The target is an RNA polymerase sigma-70 domain-containing protein from Eubacteriales.

Target sequence: MFPEPLSAEEEKNCLEQMAKGDEEARNILIERNLRLVAHVAKKYSNSKVDQDDLISIGSIGLIKGINSFNLEKGARLSTYVSRCIDNEILMHLRATKKLGAEVYLNEPIRQRQR

Starting antibody Fv, numbered sequentially along each chain: VH: QVQLQESGPGLVKPSETLSLTCTVSGFSISRNNLHWVRQAPGKGLEWLGVILFIRITFYNTPFTSRLTISVDTSKNQFSLKLSSVTAADTAVYYCARLVSRGVAHWGQGTLVTVSS VL: EIVLTQSPDFQSVTPKEKVTITCRASQSVGLALHWYQQKPDQSPKLLIKHADELASGIPSRFSGSGSGTDFTLTINSLEAEDAATYYCQQAKDTVRTFGQGTKLEIK

A model of the two together, with the target as the first chain:
């Protein structure tokens, strides 16, 4: 079962502490955003990659997103890391389809590429 | 060559903790999701849980309070502990890598009997 | 919890005949359904992954079909060595589940 998300105040405090080098704050941000990984991963449920693998791959994207998040840019953490999770999963799917072709025949509202 | 091998006591007393180790060769556990599955004698397969390579665990609902899955990356091993066992926990226990990059690998299985 | 119900529970079959086993999911699993074969005193072996993809080393007499809630495993010309118990497994959820199994015996 995934832990509950941070409140807005808790998130702000963790981001500020992480910016000061607090590793525990970074780990809390990762752990408390795992529901978001699971949510993003569900978009790829017809990709012929099992759900536990999608969550593992998406969590790599979450970690990269948290490590690169810039609090001063004004973007919301959830919006930024959602893109990082999404991109990591897409990158994995592209790599497994050889030669970079991107075909999402079973994905809702996805544009097919040649 | 990929190999998974379960090890641990074959007999466990009721109310005690069942503890098993899966030793893995042919791939690194640090990049793979790893599962435990069991099968009571004469019965079907029952999925117990997974540890993701990012060190997050998911357990089958009946086991959430009794089951712990952990890893030791230095030994390329992962482990199962099931507390407060009863006769209903008697089964063959398998460790497995399930459908990853088109393949599945299972250990041989080890019978654990829960008896006084 | 996603419940998988197989049919039949067991079947006695004649070599060379076509055998069909079904698996019905309590909710959609998309294509995230796998089939395993298990012979007595052996570990399960993957037959079909993602509903219709034959696993490496599996004879072409095995095939799978379906999506969503209804799935079928077919053995087009049964061999004596195919006597085994067959399980479907869903991997749509991180909590995986197996069907109750279908035992095939040779007549």
């Amino acid at each position: 079962m995934f832990p509950e998300p941070l409140s807005a105040e808790e998130e702000k405090n963790c981001l500020e502490q992480m910016a000061k080098g607090d590793e525990e704050a970074r780990n809390i941000l990762i752990e408390r955003n795992l529901r978001l990984v699971a949510h993003v991963a569900k978009k790829y449920s017809n990709s012929k990659v099992d759900q536990d693998d999608l969550i593992s791959i998406g969590s790599i994207g979450l970690i990269k997103g948290i490590n690169s998040f810039n609090l001063e840019k004004g973007a919301r953490l959830s919006t930024y890391v959602s893109r990082c999770i999404d991109n990591e999963i897409l990158m994995h799917l592209r790599a497994t389809k050889k030669l970079g072709a991107e075909v999402y025949l079973n994905e809702p509202i996805r544009q097919r590429q040649r | 060559q990929v190999q998974l091998q379960e090890s641990g006591p074959g007999l466990v007393k009721p109310s005690e903790t069942l503890s098993l180790t899966c030793t893995v060769s042919g791939f690194s556990i640090s990049r793979n999701n790893l599962h435990w599955v069991r099968q009571a004698p004469g019965k079907g397969l029952e999925w117990l849980g997974v540890i993701l390579f990012i060190r997050i665990t998911f357990y089958n609902t009946p086991f959430t309070s009794r089951l712990t899955i952990s890893v030791d990356t230095s030994k390329n091993q992962f482990s199962l502990k099931l507390s407060s066992v009863t006769a209903a926990d008697t089964a063959v226990y398998y460790c497995a890598r399930l459908v990853s990059r088109g393949v599945a690998h299972w250990g041989q299985g080890t019978l654990v009997t829960v008896s006084s | 919890e996603i419940v998988l119900t197989q049919s039949p529970d067991f079947q006695s079959v004649t070599p060379k005949e076509k055998v069909t086993i079904t698996c019905r999911a309590s909710q959609s699993v998309g294509l995230a359904l796998h089939w395993y074969q298990q012979k007595p005193d052996q570990s399960p072996k993957l037959l079909i992954k993602h509903a219709d993809e034959l696993a490496s080393g599996i004879p072409s007499r095995f095939s799978g079909s379906g999506s969503g809630t209804d799935f079928t495993l077919t053995i087009n010309s049964l061999e004596a060595e195919d006597a085994a118990t067959y399980y479907c497994q869903q991997a749509k959820d991180t909590v995986r589940t197996f069907g109750q199994g279908t035992k095939l015996e040779i007549k």

All structures and binding outcomes here come from computed models of the complex, not from measurements.

The first design combines VH N33H and VL A91S. VH N33 hydrogen-bonds to target D52, D53 and S56, while VL A91 rests against target D50 and shares a backbone hydrogen bond with Q51. Predicted binding is far worse than that of the parent, here the starting Fv. No reliable binding mode emerges. Both mutations enlarge a side chain beside the same acidic stretch, so crowding is plausible, but neither can be singled out.

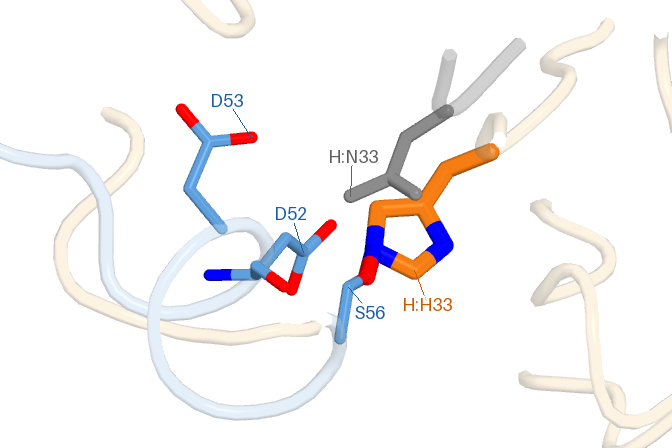
VH N33H beside target D52, D53 and S56, with the old side chain gray, the new one orange and the target residues blue. Each close-up shows one of several predicted models, with close polar atoms joined by dashes; the discussion ignores those that don't recur across predictions.

The next design carries VH H35Q, VH F53Y and VL T94S. VH H35 grazes target D52, VH F53 lies against target S56 and I60, and VL T94 contacts target Q51 and I55. The modelled effect is strongly detrimental. The tyrosine keeps the same partners, but the glutamine has none and the serine only brushes the target. The Fv shifts and VH N33 loses its bonds to target D52, which may explain the drop.

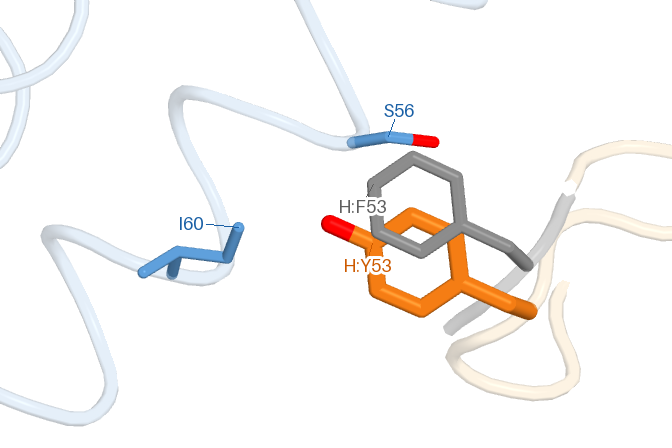
VH F53Y with target S56 and I60.

Now take VH I54N with VL L31W and D93Y. VH I54 touches target S59, while VL L31 skims target N46 and K48 and VL D93 skims Q51. The set is a large predicted loss for binding. The Fv cannot be placed with confidence, so contacts offer no explanation, though two bulky aromatics may be hard to accommodate.

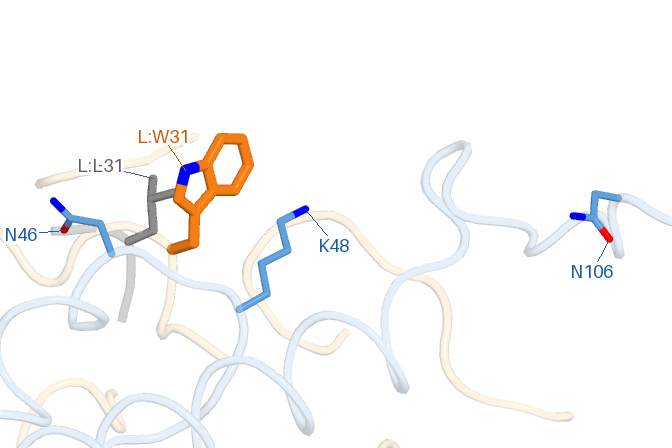
VL L31W near target N46, K48 and N106.

VH V99L and VL T94L introduce two leucines. VH V99 lightly touches target D50 and D53, and VL T94 sits against target Q51 and I55. Binding is expected to be far weaker than the parent's. No dependable complex is found. Leucine reaches farther than valine or threonine, and perhaps this largely polar surface has no room for it.

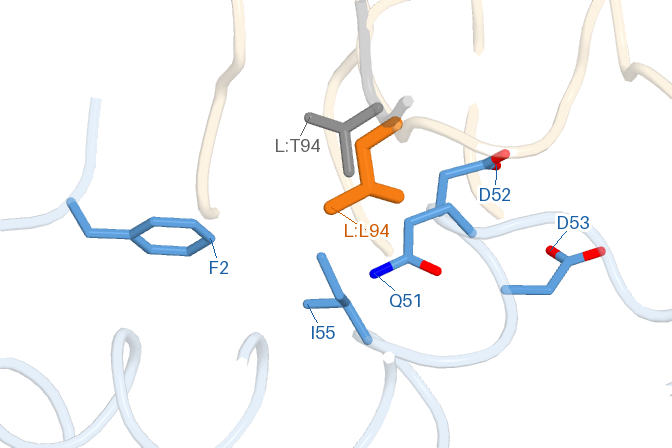
VL T94L, laid onto the parent's pose, near target F2, Q51 and I55.

Consider VH N32R, N33H and I54A together. VH N32 has no stable partner, VH N33 bonds to target D52, D53 and S56, and VH I54 touches target S59. The computed effect is neutral, and the parent stays. In a shifted pose, the histidine bonds to target S56 and the D52 backbone, while the arginine and alanine make no lasting contact. VH H35 gains a bond to target D52 as VL H34 loses one to D50, among other exchanges that seem to balance. Histidine at VH 33 is therefore tolerable in at least one setting.

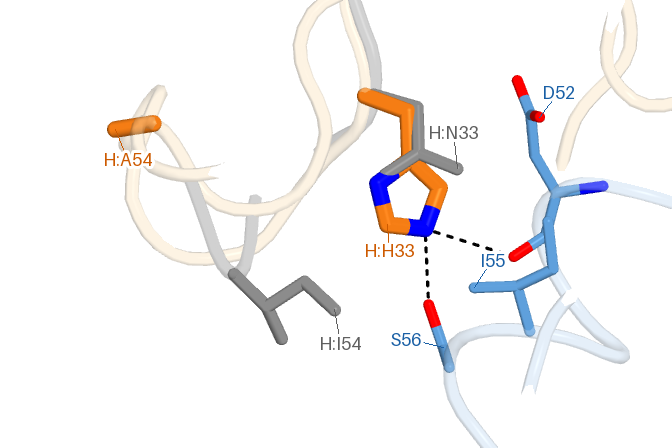
VH N33H and I54A near target D52, I55 and S56, with the parent laid onto the new pose.

VH H35L and F53D replace a histidine just within reach of target D52 and a ring covering target S56 and I60. The pair is a predicted loss. The aspartate hydrogen-bonds to target S56 but leaves I60, the Fv moves, and VH N33 loses its bonds to target D52 and S56. A new polar contact probably cannot repay the lost hydrophobic packing and the disturbed network.

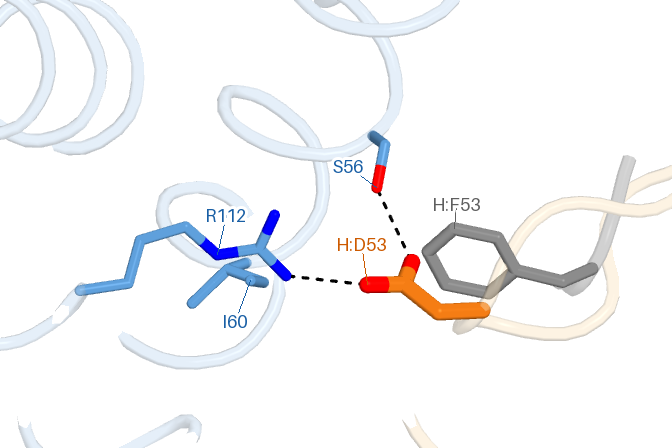
VH F53D with target S56, I60 and R112.

VH N33D and I54E put acids in place of the asparagine bonded to target D52, D53 and S56 and the isoleucine on target S59. Modelled binding is far worse than the parent's. The Fv docks differently: the glutamate pairs with target R26 and touches I63, while the aspartate lands near the like-charged target E23. Repulsion from the target's aspartates likely disfavors the original position.

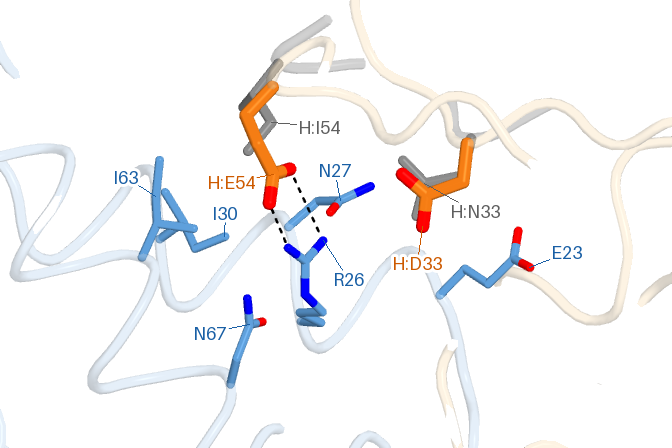
VH N33D and I54E near target E23, R26 and I63, with the parent laid onto the new pose.

Another design joins VH S100R to VL H34A and T94H. VH S100 brushes target D53, VL H34 hydrogen-bonds to target D50, and VL T94 meets target Q51 and I55. The predicted effect is severely detrimental. With no trustworthy pose, we can only suspect the cost of removing a partner of target D50 while adding bulk nearby.

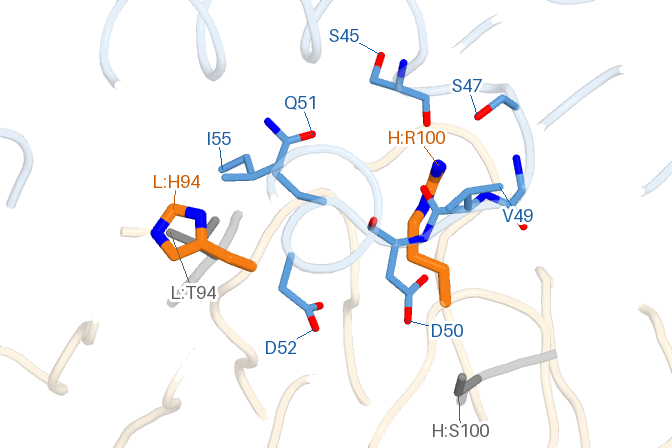
VH S100R and VL T94H, laid onto the parent's pose, around target K48, D50, Q51 and D52.

Next come VH H35N, VL L31W and VL T94K. VH H35 makes marginal contact with target D52, as VL L31 does with N46 and K48, and VL T94 lies on target Q51 and I55. The combination is a large computed loss. The binding mode is unresolved, and so is the cause. Adding a positive charge is evidently not enough to suit this acidic site.

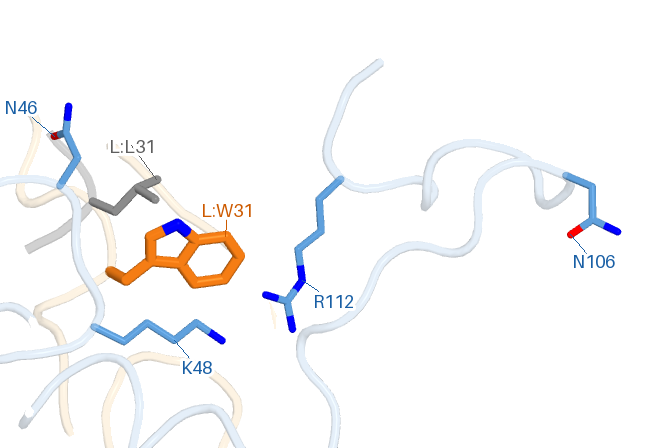
VL L31W with target N46, K48, N106 and R112.

VL A32N and D93A change an alanine with no regular partner and an aspartate that grazes target Q51. Predicted binding is better than the parent's, and both mutations are carried forward. The asparagine hydrogen-bonds to target D50 and the V49 backbone, while the new alanine still grazes Q51. VH H35 also gains a bond to target D52, although VL T94 loses its packing against target I55. The amide probably helps by reaching polar groups that alanine cannot, and removing an acid may ease repulsion; their shares are not separated.

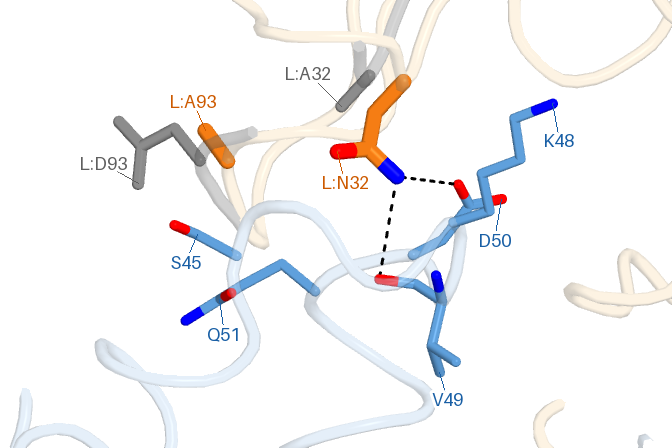
VL A32N and D93A beside target V49, D50 and Q51.

On this new parent, VH S100Y, VH R101Y and VL L31F add three rings. VH S100 skims target K48, D50 and D53, VH R101 contacts target T96, and VL L31 leans on target K48. The modelled effect is neutral, so the mutations are not kept. VH Y100 meets target D53, VH Y101 bonds to target H92 and lies against H92 and T96, and VL F31 stays on target K48. However, VH N33 loses a bond to target D52, which may cancel the added packing.

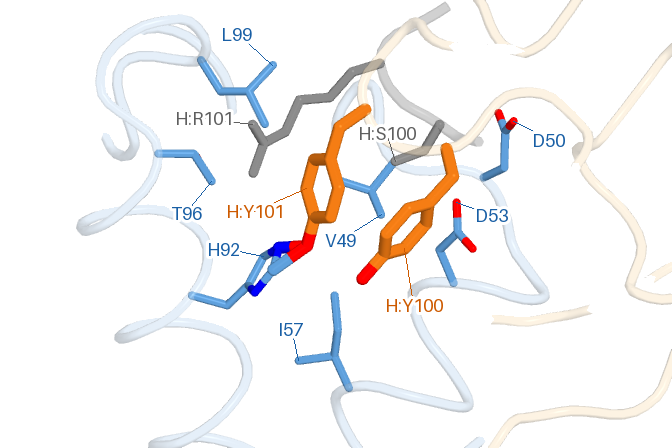
VH R101Y and S100Y with target D53, H92 and T96.

Now VH N33H comes with VH S100H and VL A91G. VH N33 bonds to target D52, D53 and S56, VH S100 lightly touches target K48, D50 and D53, and VL A91 engages target D50 and the Q51 backbone. This is a large predicted loss. No convincing pose results. Glycine might loosen the VL loop, but the histidines could also be responsible.

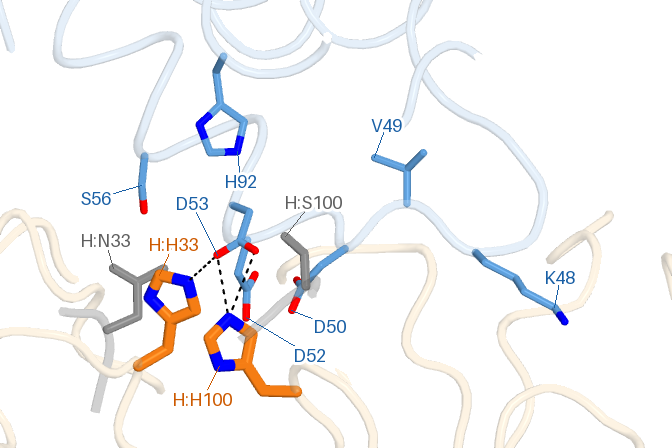
VH N33H and S100H among target D50, D52, D53 and S56.

VH F53L, I54V and I56F reshape CDR-H2, where F53 covers target S56 and I60, I54 touches target S59, and I56 touches target L34. Binding is predicted to exceed the parent's, and this design becomes the parent. The leucine keeps both partners and the valine has no persistent contact, while the phenylalanine spreads across target I30, E31, L34 and S59. VH R55 gains packing against target I30, and VH L52 comes off target D52. The broad ring plausibly covers this helical surface better, though it is not tested alone.

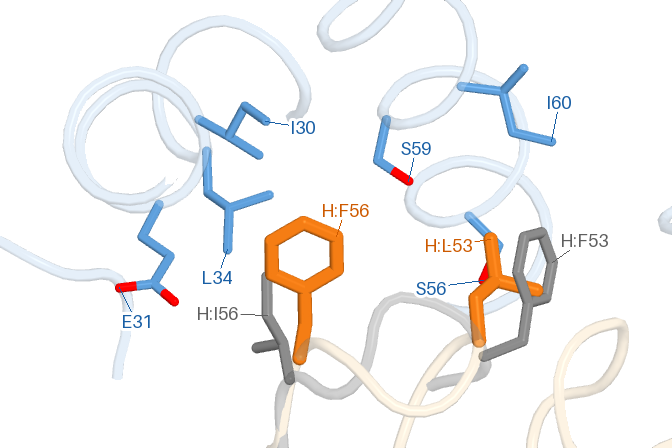
VH I56F and F53L with target I30, E31, L34, S56, S59 and I60.

VH L52I and L53F alter the leucine on target I55 and its neighbor on target S56 and I60. The computed effect is strongly detrimental. The isoleucine touches target D52, I55 and S56, and the phenylalanine retains S56 and I60. Despite some gains elsewhere, VH F56 loses packing with target E31, and VL R96 with target D50. These contacts hardly explain so large a drop. Since earlier parents accommodate VH F53, isoleucine's branching close to the backbone is a suspect.

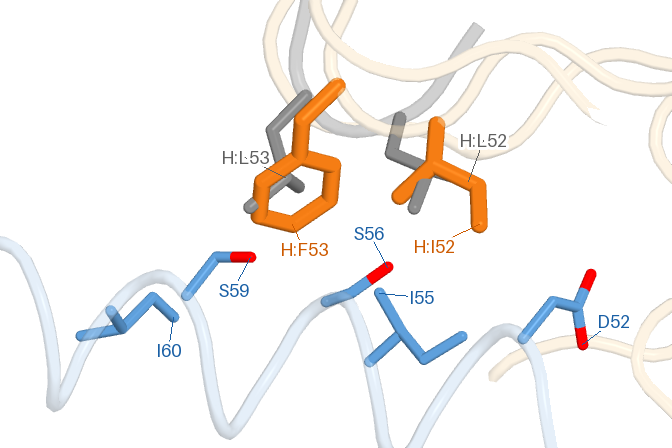
VH L52I and L53F beside target D52, I55, S56 and I60.

Take VH F58L with VL H50E and A91N. VH F58 rests on target F2, VL H50 bonds to target D50 and the K48 backbone, and VL A91 fits against target D50 and Q51. The set is a major loss for predicted binding. The model settles on no clear arrangement. A glutamate facing target D50 would likely turn a hydrogen bond into repulsion, though the other mutations may contribute.

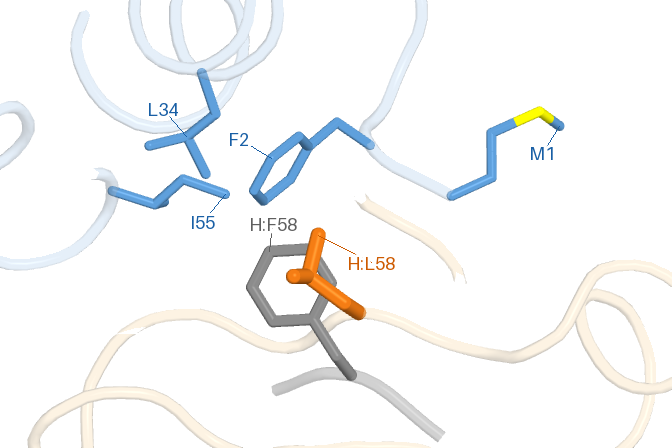
VH F58L near target M1, F2, L34 and I55.

The next design carries VH F56I, VH F58M and VL N32S. VH F56 spans target I30, E31, L34 and S59, VH F58 contacts target F2, and VL N32 bonds to target V49 and D50. Expected binding is worse than the parent's. The isoleucine reaches target F2 and L34, the methionine meets target F2 and D52, and the serine only brushes target S47, V49 and D50. VH H35 also loses its bond to target D52. Reduced helix coverage and lost hydrogen bonds probably both matter.

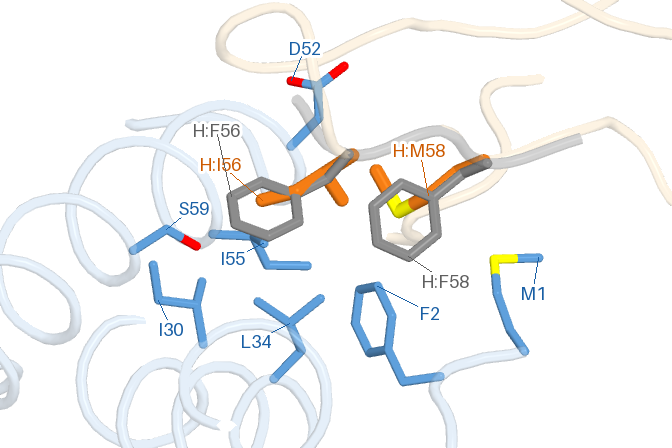
VH F56I and F58M with target F2, I30, L34 and D52.

VH V50H and R101S replace a valine that grazes target D52 and an arginine with no stable contact in this parent. The predicted effect is highly detrimental. The Fv shifts, and the serine's backbone bonds to target D50 and D53. Meanwhile VH N33 loses target D53, VH L53 loses I60, and VH R55 loses I30. The bulkier histidine may displace the Fv at a cost that new backbone bonds cannot cover.

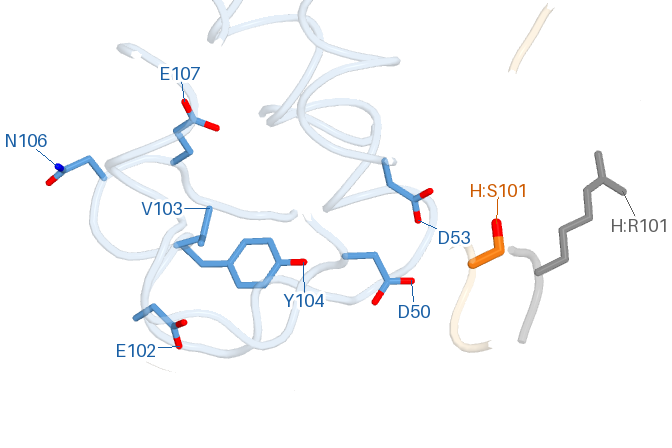
VH R101S near target D50 and D53.

VH F56S and VL T94Q change the ring lying across target I30, E31, L34 and S59 and a threonine now only skimming target F2, Q51 and I55. The pair is a large modelled loss. The serine contacts only target F2, and the glutamine lies against target Q51. Again VH N33, L53 and R55 lose target D53, I60 and I30, respectively, suggesting that the ring may help seat its neighbors.

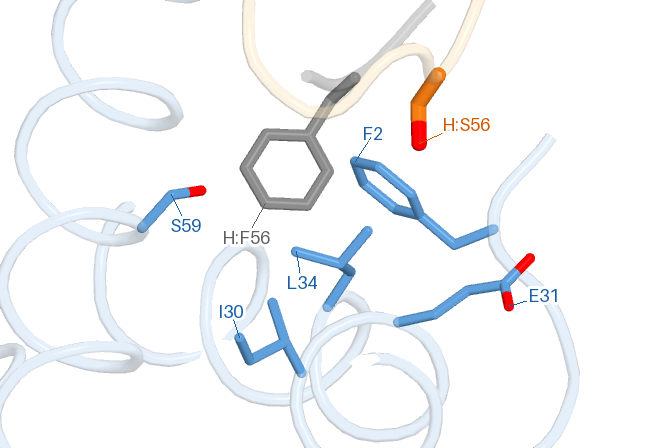
VH F56S with target F2, I30, E31, L34 and S59.

The best design overall carries VH F53L, I54V and I56F with VL A32N and D93A. Its interface is modelled with confidence, and it is predicted to bind far better than the starting Fv.

Final sequence: VH: QVQLQESGPGLVKPSETLSLTCTVSGFSISRNNLHWVRQAPGKGLEWLGVILLVRFTFYNTPFTSRLTISVDTSKNQFSLKLSSVTAADTAVYYCARLVSRGVAHWGQGTLVTVSS VL: EIVLTQSPDFQSVTPKEKVTITCRASQSVGLNLHWYQQKPDQSPKLLIKHADELASGIPSRFSGSGSGTDFTLTINSLEAEDAATYYCQQAKATVRTFGQGTKLEIK

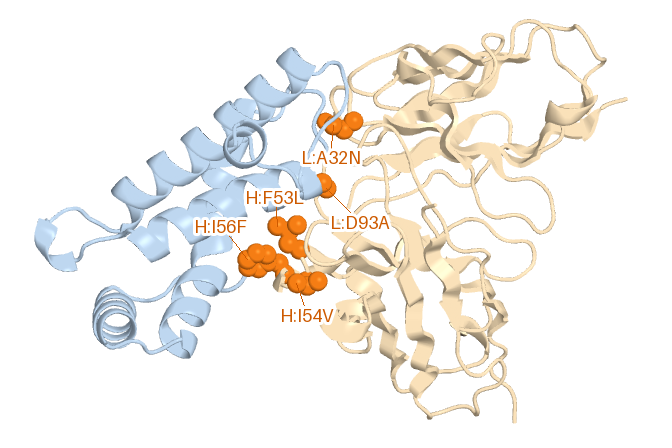
The whole final complex, with the target pale blue, the binder pale orange and the side chains that differ from the start as orange spheres.

The predictions favor a binder that surrounds target D50, D52 and D53 with hydrogen-bond donors and a well-placed positive charge: asparagine at VH 33 and VL 32, histidine at VH 35, VL 34 and VL 50, and arginine at VL 96. Acids suit VL 52 and 53, where they pair with target K48. Against the helices, the models prefer hydrophobic side chains of particular shapes, with leucine at VH 52 and 53 and phenylalanine at VH 56. VH R55 adds contacts to target N27, I30 and I63, and VH F58 covers target F2.

The predictions disfavor designs with acids at VH 33, VH 53 or VL 50, or with a smaller side chain at VH 56. They also favor keeping VL A91 and T94, since every design that changes either fares far worse, although always alongside other mutations. Throughout, new contacts appear useful only when the polar network and the helix packing remain largely intact.